The target is the non-heme iron oxygenase ferredoxin subunit from the Microgenomates group.

Target sequence: MGEFVKVGKISEVTNGKMKVFNIGGKQIAIANIDGEYLAFDDACTHAQCSLAGGMLDGHTLTCYCHGAQFDIKTGKVLAPPAPSPISIYKVKVEGEDIFIEI

Starting nanobody sequence, numbered sequentially along the chain: QVQLQESGGGLVQAGGSLRLSCAASGRTDSIRAMGWFRQAPGKEREFVATVLFINDRTVYADFVKGRFTLSRDNAKNMVYLQMNSLKPEDTAVYYCGAYVTWGGNIRLGNYDYWGQGTQVTVSS

Co-folded model of the target and the binder:
Amino acid sequence: MGEFVKVGKISEVTNGKMKVFNIGGKQIAIANIDGEYLAFDDACTHAQCSLAGGMLDGHTLTCYCHGAQFDIKTGKVLAPPAPSPISIYKVKVEGEDIFIEI
Amino acid sequence: QVQLQESGGGLVQAGGSLRLSCAASGRTDSIRAMGWFRQAPGKEREFVATVLFINDRTVYADFVKGRFTLSRDNAKNMVYLQMNSLKPEDTAVYYCGAYVTWGGNIRLGNYDYWGQGTQVTVSS
């Protein structure tokens, strides 16, 4: 297990939205799905488009650039053209603060 | 700017069918998704269906249960909602919407542009 690092506040990621955080040179997206906070690599594995700029339906994320889809709970590719999964990061919320395990 | 115009609403008996159309005009090359919400009197707008233009994937509300089919004609910048097996509870104003920006939950209805709505009335 890595260390949990504070990345921001829950007010920065409202329900149904995503935001990118820069943590140690990594671009990590955090999504809020009905109070569940999920963290994943922001770069689509196909063409490095920002996944935080994509469209969510439940845990299915559609990348805008070429329509690749990922399950943001597991990082799995659900639809082409992405060739590989995205990394998922553990999230904990303490009070108003969001932490991720790097 | 994008302008949206709905058509095809009307009065229909329960069990009947209607086909709603939404024509997009203006800067339509910027549209990333289009769909439908509905609003019955005294209720909040609720999600019906949206199609993503990048891959033509459609998403439907659970209450649709196969009764409605969303399709589009990219050449005409048209989106259609075929509504079959209509029920009195489907009575509402149906609004077409378009996303030109992304970054959120498709079901929450943060469309950037909305049409003026078309009335659908289903009599028992």

Every structure and every effect on binding described here is computed, not measured.

In the first step, if you make p.Leu52Ile in this binder, predicted binding to the target goes up. Leu52, in CDR2, rests against target Thr62, whereas isoleucine only grazes target Met55 and Thr62. The substitution keeps the side chain hydrophobic and moves its branch nearer the backbone, which may suit the local shape, although such light contacts do not establish the cause. The variant becomes the template, the design on which further substitutions are made and against which they are judged.

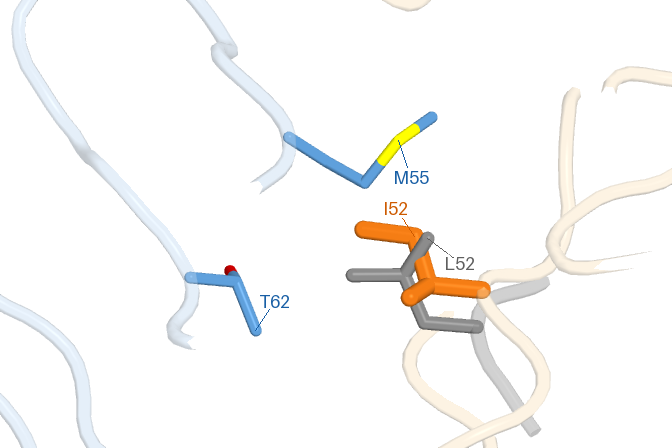
The p.Leu52Ile site, with the old side chain in gray, the new one in orange, and target Met55 and Thr62 in blue. Dashes in these pictures mark polar contacts in a single prediction; only those that persist from model to model count as bonds in the text.

Binding after p.Asp29Ser and p.Arg57Lys together is predicted to be stronger. Position 29, in CDR1, has no lasting contact with the target in either form. In CDR2, Arg57 lies against target Gln69 and hydrogen-bonds to it, contacts that lysine gives up. Elsewhere, binder Ile52 settles onto target Met55, and binder Asn110 gains hydrogen bonds to target Asn15 and Lys17. Binder Trp102 leaves target Tyr64, and binder Gly103 loses its backbone bond to target Gly54. The gain may reflect this rearrangement, but neither substitution can be credited alone. Both enter the template.

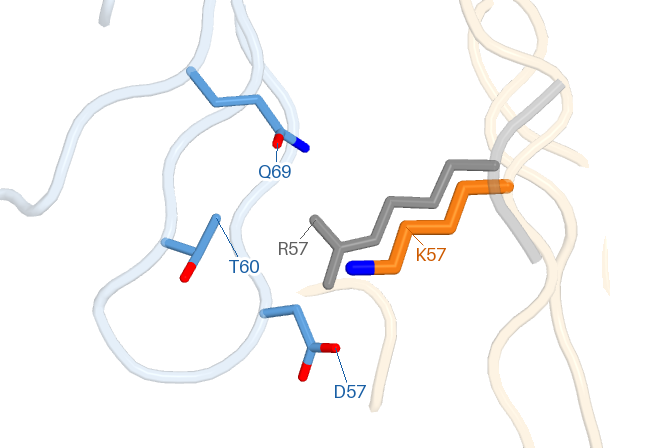
The p.Arg57Lys site with target Asp57, Thr60 and Gln69.

As a result of p.Gly103Leu, modelled affinity decreases sharply. Gly103, in CDR3, skims target Lys17, Met18 and the stretch from Ala52 to Met55. Leucine presses against target Gly53, but binder Arg32 loses its hydrogen bond to that residue's backbone, and binder Asn110 loses its bonds to target Asn15 and Lys17. A bulky side chain so near the target probably displaces its neighbours. The template is unchanged.

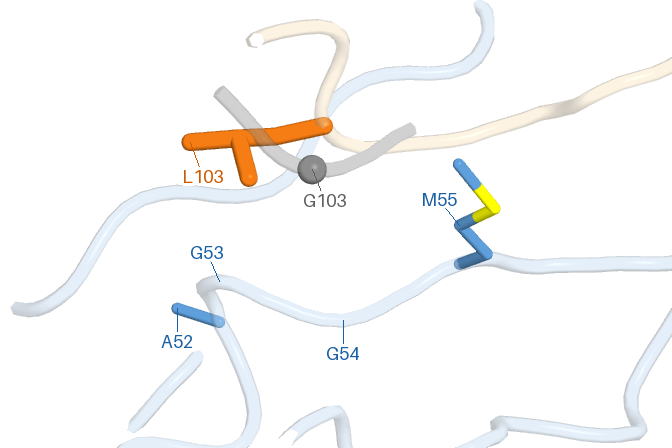
The p.Gly103Leu site with target Ala52, Gly53, Gly54 and Met55.

Swapping in p.Gly103Ile is expected to leave the nanobody a weaker binder of the target. Isoleucine makes only glancing contact with target Lys17, Gly53 and Gly54. The hydrogen bonds of binder Asn110 again disappear, and binder Leu108 comes away from target Asn15. The penalty is smaller than with leucine, but both results suggest that this part of the loop needs the small size or flexibility of glycine, which stays.

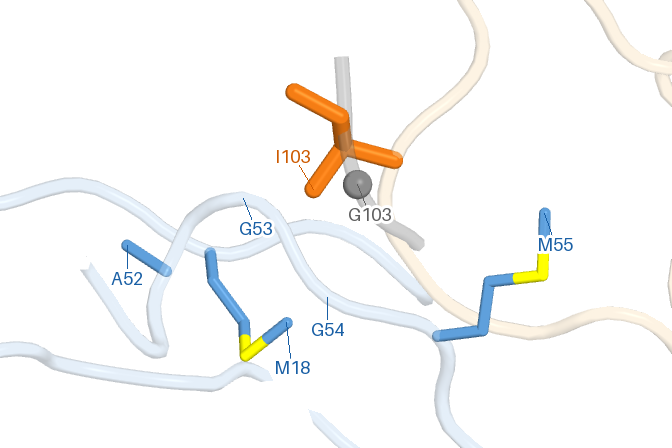
The p.Gly103Ile site with target Met18 and Ala52 through Met55.

The substitution p.Asn105Asp weakens predicted binding. Either residue at this CDR3 position lies against target Gly16 and forms a backbone hydrogen bond with it, so the local contacts do not explain the difference. Binder Asn110, however, loses its hold on target Asn15 and Lys17. Since aspartate is nearly the same shape as asparagine, the added negative charge may be what unsettles the loop. The template keeps Asn105.

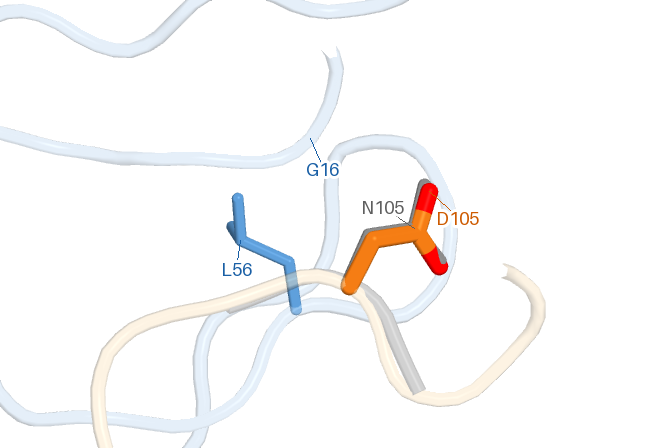
The p.Asn105Asp site with target Gly16 and Leu56.

If you make p.Tyr99Thr in the template, computed binding goes down steeply. Tyr99, in CDR3, packs against target Met55, and aromatic rings are generally good partners for methionine. The much shorter threonine hardly reaches it. Hydrogen bonds from binder Arg32, Gly104 and Asn110 to the target backbone also go, suggesting that tyrosine supports the surrounding interface as well. The substitution is discarded.

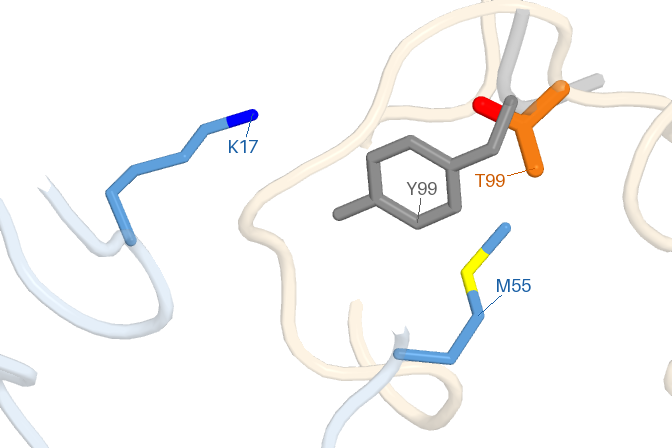
The p.Tyr99Thr site with target Lys17 and Met55.

Binding after p.Gly104Glu is predicted to be much weaker. Gly104, in CDR3, pairs its backbone with those of target Gly54 and Leu56. Glutamate keeps the Leu56 bond and adds a salt bridge to target Lys17, but loses the Gly54 bond. Binder Asn105 also loses its backbone bond to target Gly16, and binder Arg32 lets go of target Gly53 and Tyr64. The new charge pair appears to be poor compensation for disturbed backbone pairing, and the template keeps glycine.

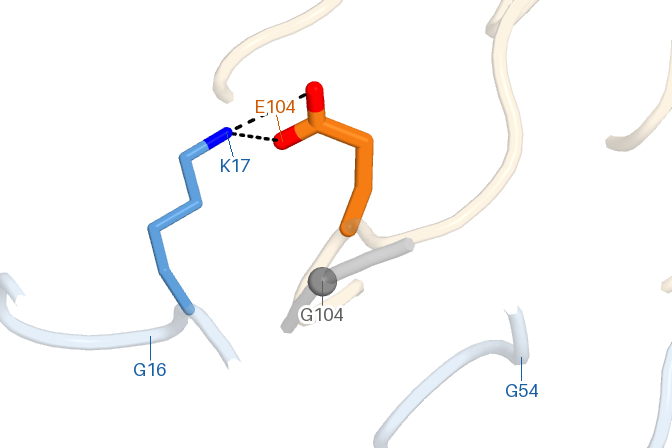
The p.Gly104Glu site with target Gly16, Lys17 and Gly54.

As a result of p.Leu108Gly, predicted affinity decreases greatly. Leu108, in CDR3, leans on target Asn15, while glycine makes no persistent contact. Binder Ile52 also slips off target Met55, and binder Arg32 and Asn110 lose hydrogen bonds to the target backbone. Glycine removes packing surface and probably loosens the loop, so its usefulness at one position does not carry over to another. Leu108 is retained.

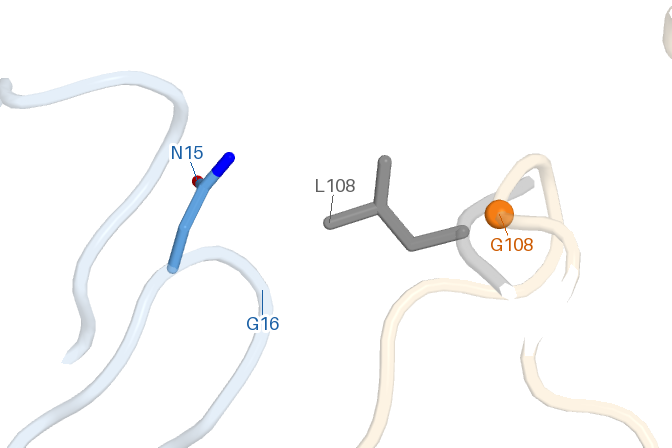
The p.Leu108Gly site with target Asn15 and Gly16.

Swapping in p.Asp112Glu is predicted to make the nanobody a stronger binder. Asp112, in CDR3, just brushes target Lys17. Glutamate carries the same charge on a longer side chain and has no stable contact with the target, so the contacts leave this gain unexplained. The substitution joins the template.

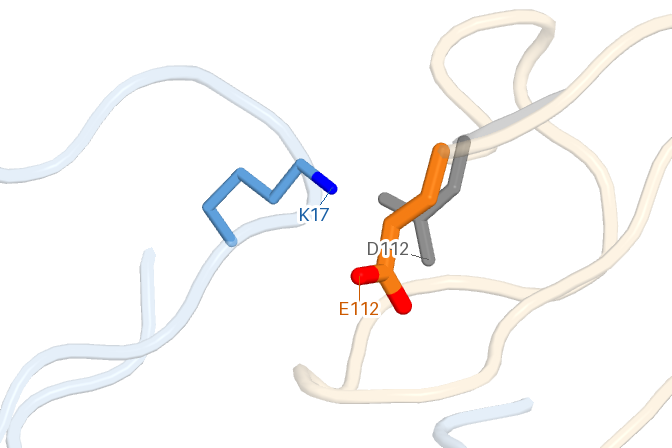
The p.Asp112Glu site with target Lys17.

In the next step, p.Trp102Asn improves modelled binding. In the current template, this CDR3 tryptophan only grazes target Gly53 and Met55, and asparagine does the same. A small polar residue may be easier to accommodate than a large ring that does little packing, though the contacts themselves show no cause. Asn102 is carried forward.

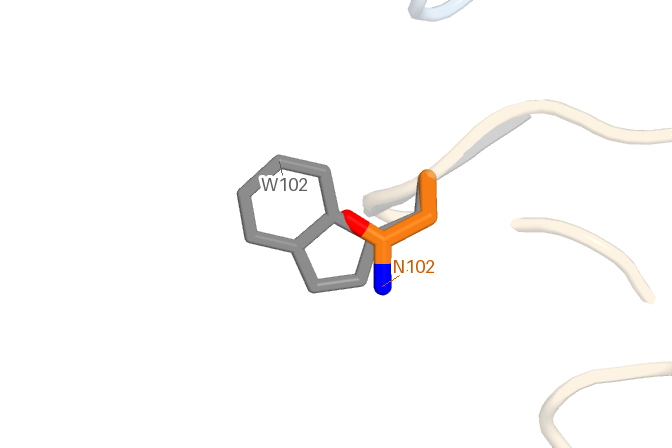
The p.Trp102Asn site, with no target residue near enough to be drawn.

If you make p.Ile54Asp in this binder, predicted binding falls sharply. Ile54, in CDR2, nestles against target Tyr64, Cys65, His66 and Gly67. The aspartate variant cannot be placed reliably on the target, so its contacts are unknown. A likely explanation is that a carboxylate is costly to remove from water and cannot replace the nonpolar packing of isoleucine. The template keeps Ile54.

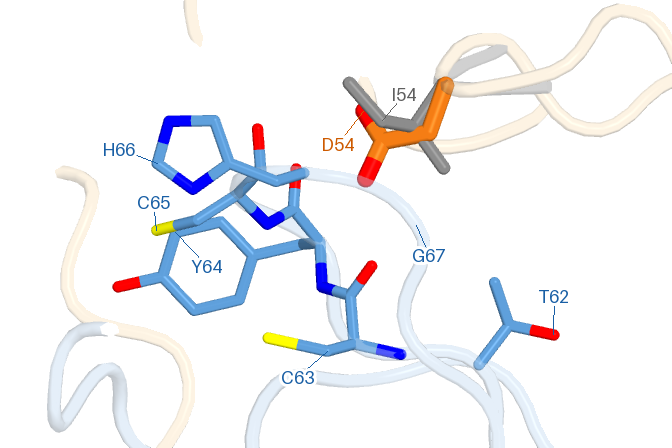
The p.Ile54Asp variant laid onto the template's pose, with target Thr62 through Gly67.

Binding after p.Gly104Ile is computed to be far weaker. Isoleucine preserves the backbone hydrogen bonds to target Gly54 and Leu56, and the losses appear farther away: binder Arg32 and Ala33 separate from target Met55, and binder Ile54 from target Tyr64. Making room for the side chain may shift the nanobody enough to loosen CDR1 and CDR2. The variant is set aside.

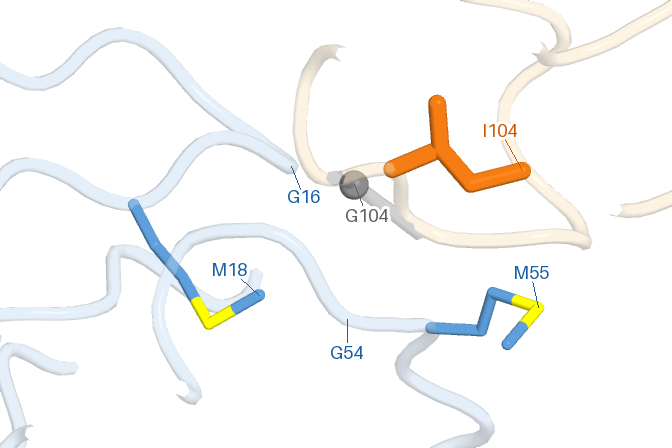
The p.Gly104Ile site with target Gly16, Met18, Gly54 and Met55.

As a result of p.Arg32Trp and p.Ile106Phe together, expected affinity drops steeply. Arg32, in CDR1, hydrogen-bonds to the backbone of target Gly53 and lies against target Met55 and Tyr64. Ile106, in CDR3, contacts target Met55 and Asp57 and pairs its backbone with target Leu56. No dependable binding arrangement emerges for the variant. Rigid aromatic rings may crowd the space around target Met55, but this step cannot separate their effects. Neither is kept.

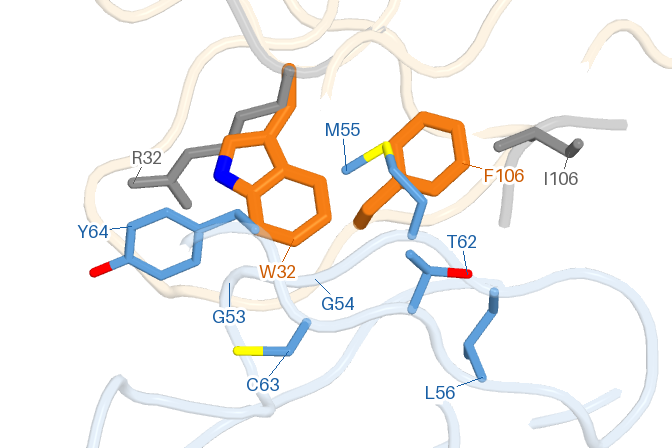
The p.Arg32Trp and p.Ile106Phe variant laid onto the template's pose, with target Gly53 through Leu56 and Thr62 through Tyr64.

Swapping in p.Gly103Arg and p.Asn110Arg leaves a much weaker predicted binder. Arg103 presses on target Gly53, where glycine made only light contact. In CDR3, Arg110 keeps the hydrogen bond to the backbone of target Asn15 and still lies against target Lys17, but loses the bond to that lysine and brings a positive charge close to it. Binder Ala33, Ile54 and Leu108 each lose some packing. Charge repulsion and crowding at position 103 are both plausible causes, and the template stays as it is.

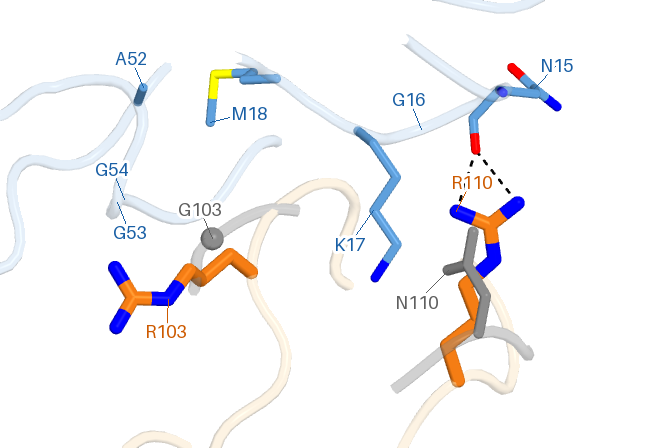
The p.Gly103Arg and p.Asn110Arg sites with target Asn15 through Met18 and Ala52 through Gly54.

The combination of p.Ile106Leu and p.Asn110Asp greatly weakens predicted binding. Leu106 retains the contact with target Met55 and the backbone bond to target Leu56, but no longer rests on target Asp57. Asp110 forms a salt bridge with target Lys17 in place of asparagine's hydrogen bonds and packing. Binder Ile52, Lys57 and Val59 gain contacts, while binder Ala33 and Ile54 part from target Met55 and Tyr64, respectively. Either substitution could be responsible, and a complementary charge is not enough to rescue the pair. Both are dropped.

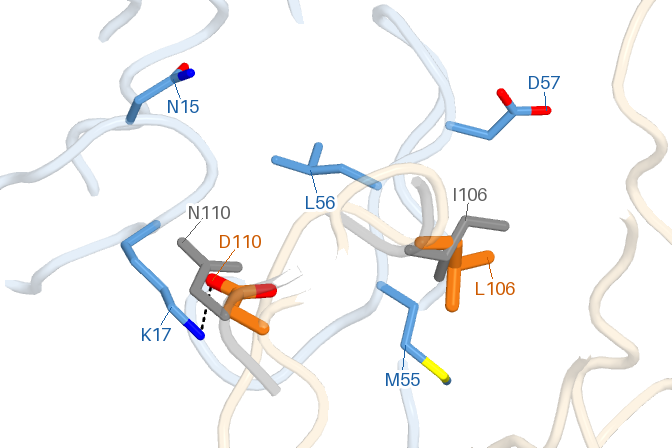
The p.Ile106Leu and p.Asn110Asp sites with target Asn15, Lys17, Met55, Leu56 and Asp57.

If you make p.Tyr99Asn in the template, modelled binding goes down. Asparagine, like tyrosine, sits against target Met55, although binder Ile54 loses its contact with target Tyr64. Taken with the threonine result, this suggests that merely reaching the methionine is insufficient, and that a broad ring serves better than a small polar group. Tyr99 remains.

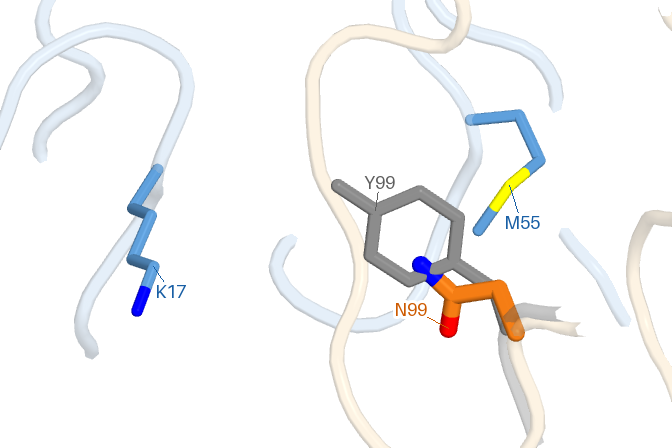
The p.Tyr99Asn site with target Lys17 and Met55.

Binding after p.Gly104Ser is predicted to be much weaker. The backbone hydrogen bonds to target Gly54 and Leu56 persist, so the contacts offer no explanation. Yet charged, hydrophobic and small polar residues all carry a large penalty here. The position may need a backbone shape, or a closeness of approach, that glycine allows most easily. The template is unchanged.

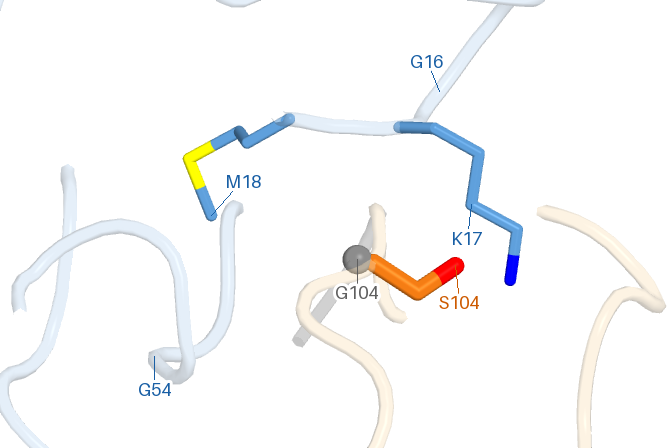
The p.Gly104Ser site with target Gly16, Lys17, Met18 and Gly54.

As a result of p.Ile52Glu and p.Leu108Val together, computed affinity decreases sharply. In the template, Ile52 rests on target Met55 and Leu108 on target Asn15, but the variant's placement is too uncertain to assign contacts. Glutamate would bring a charge to a nonpolar contact, and the shorter valine might not reach its partner. Their separate effects are unknown, and neither is adopted.

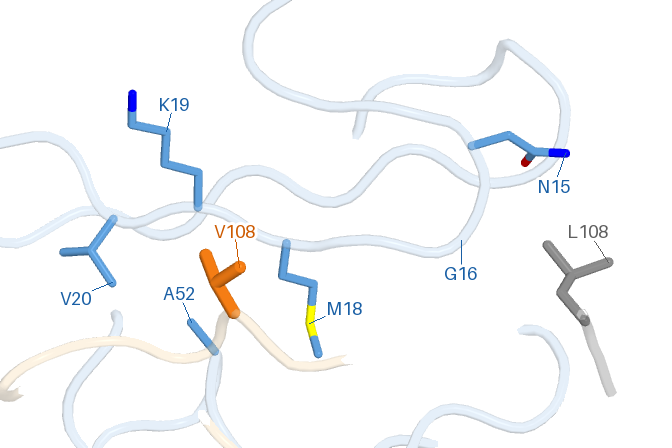
The p.Leu108Val site in the variant laid onto the template's pose, with target Asn15, Gly16, Met18, Lys19, Val20 and Ala52.

The best design overall carries p.Asp29Ser, p.Leu52Ile, p.Arg57Lys, p.Trp102Asn and p.Asp112Glu. It is predicted to bind far better than the starting nanobody, and its interface is modelled with confidence.

Final sequence: QVQLQESGGGLVQAGGSLRLSCAASGRTSSIRAMGWFRQAPGKEREFVATVIFINDKTVYADFVKGRFTLSRDNAKNMVYLQMNSLKPEDTAVYYCGAYVTNGGNIRLGNYEYWGQGTQVTVSS

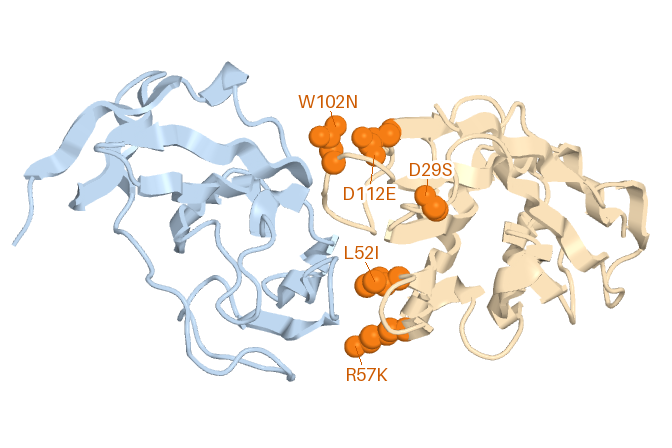
The whole final complex, with the target in pale blue, the binder in pale orange and the side chains that differ from the start as orange spheres.

The predictions favor a binder that lays CDR3 along the target's backbone. Binder Gly104 pairs with target Gly54 and Leu56, binder Asn105 with target Gly16, and binder Ile106 with target Leu56. Glycine is preferred to every replacement tried at binder positions 103 and 104, and neutral asparagine is preferred to aspartate at 105. Farther along the loop, Arg107 supplies a positive partner for target Asp57, Leu108 provides bulk against target Asn15, and Asn110 hydrogen-bonds to target Asn15 and Lys17.

They also favor close packing around target Met55, supplied by binder Arg32, Ala33, Ile52, Tyr99 and Ile106, with an aromatic ring preferred at 99 and isoleucine over leucine at 52. Binder position 54 is best left hydrophobic, facing target Tyr64 through Gly67. The preferences at binder positions 32, 106 and 110 are less certain because these change only in pairs, and positions 33 and 107 are untested.

The changes to avoid are side chains on the CDR3 glycines, a negative charge at binder position 54, and small residues in place of binder Tyr99 or Leu108. A salt bridge to target Lys17 does not appear worth the loss of existing hydrogen bonds and packing. Predicted binding improves instead through mostly modest substitutions at lightly engaged positions, with the core of the interface preserved.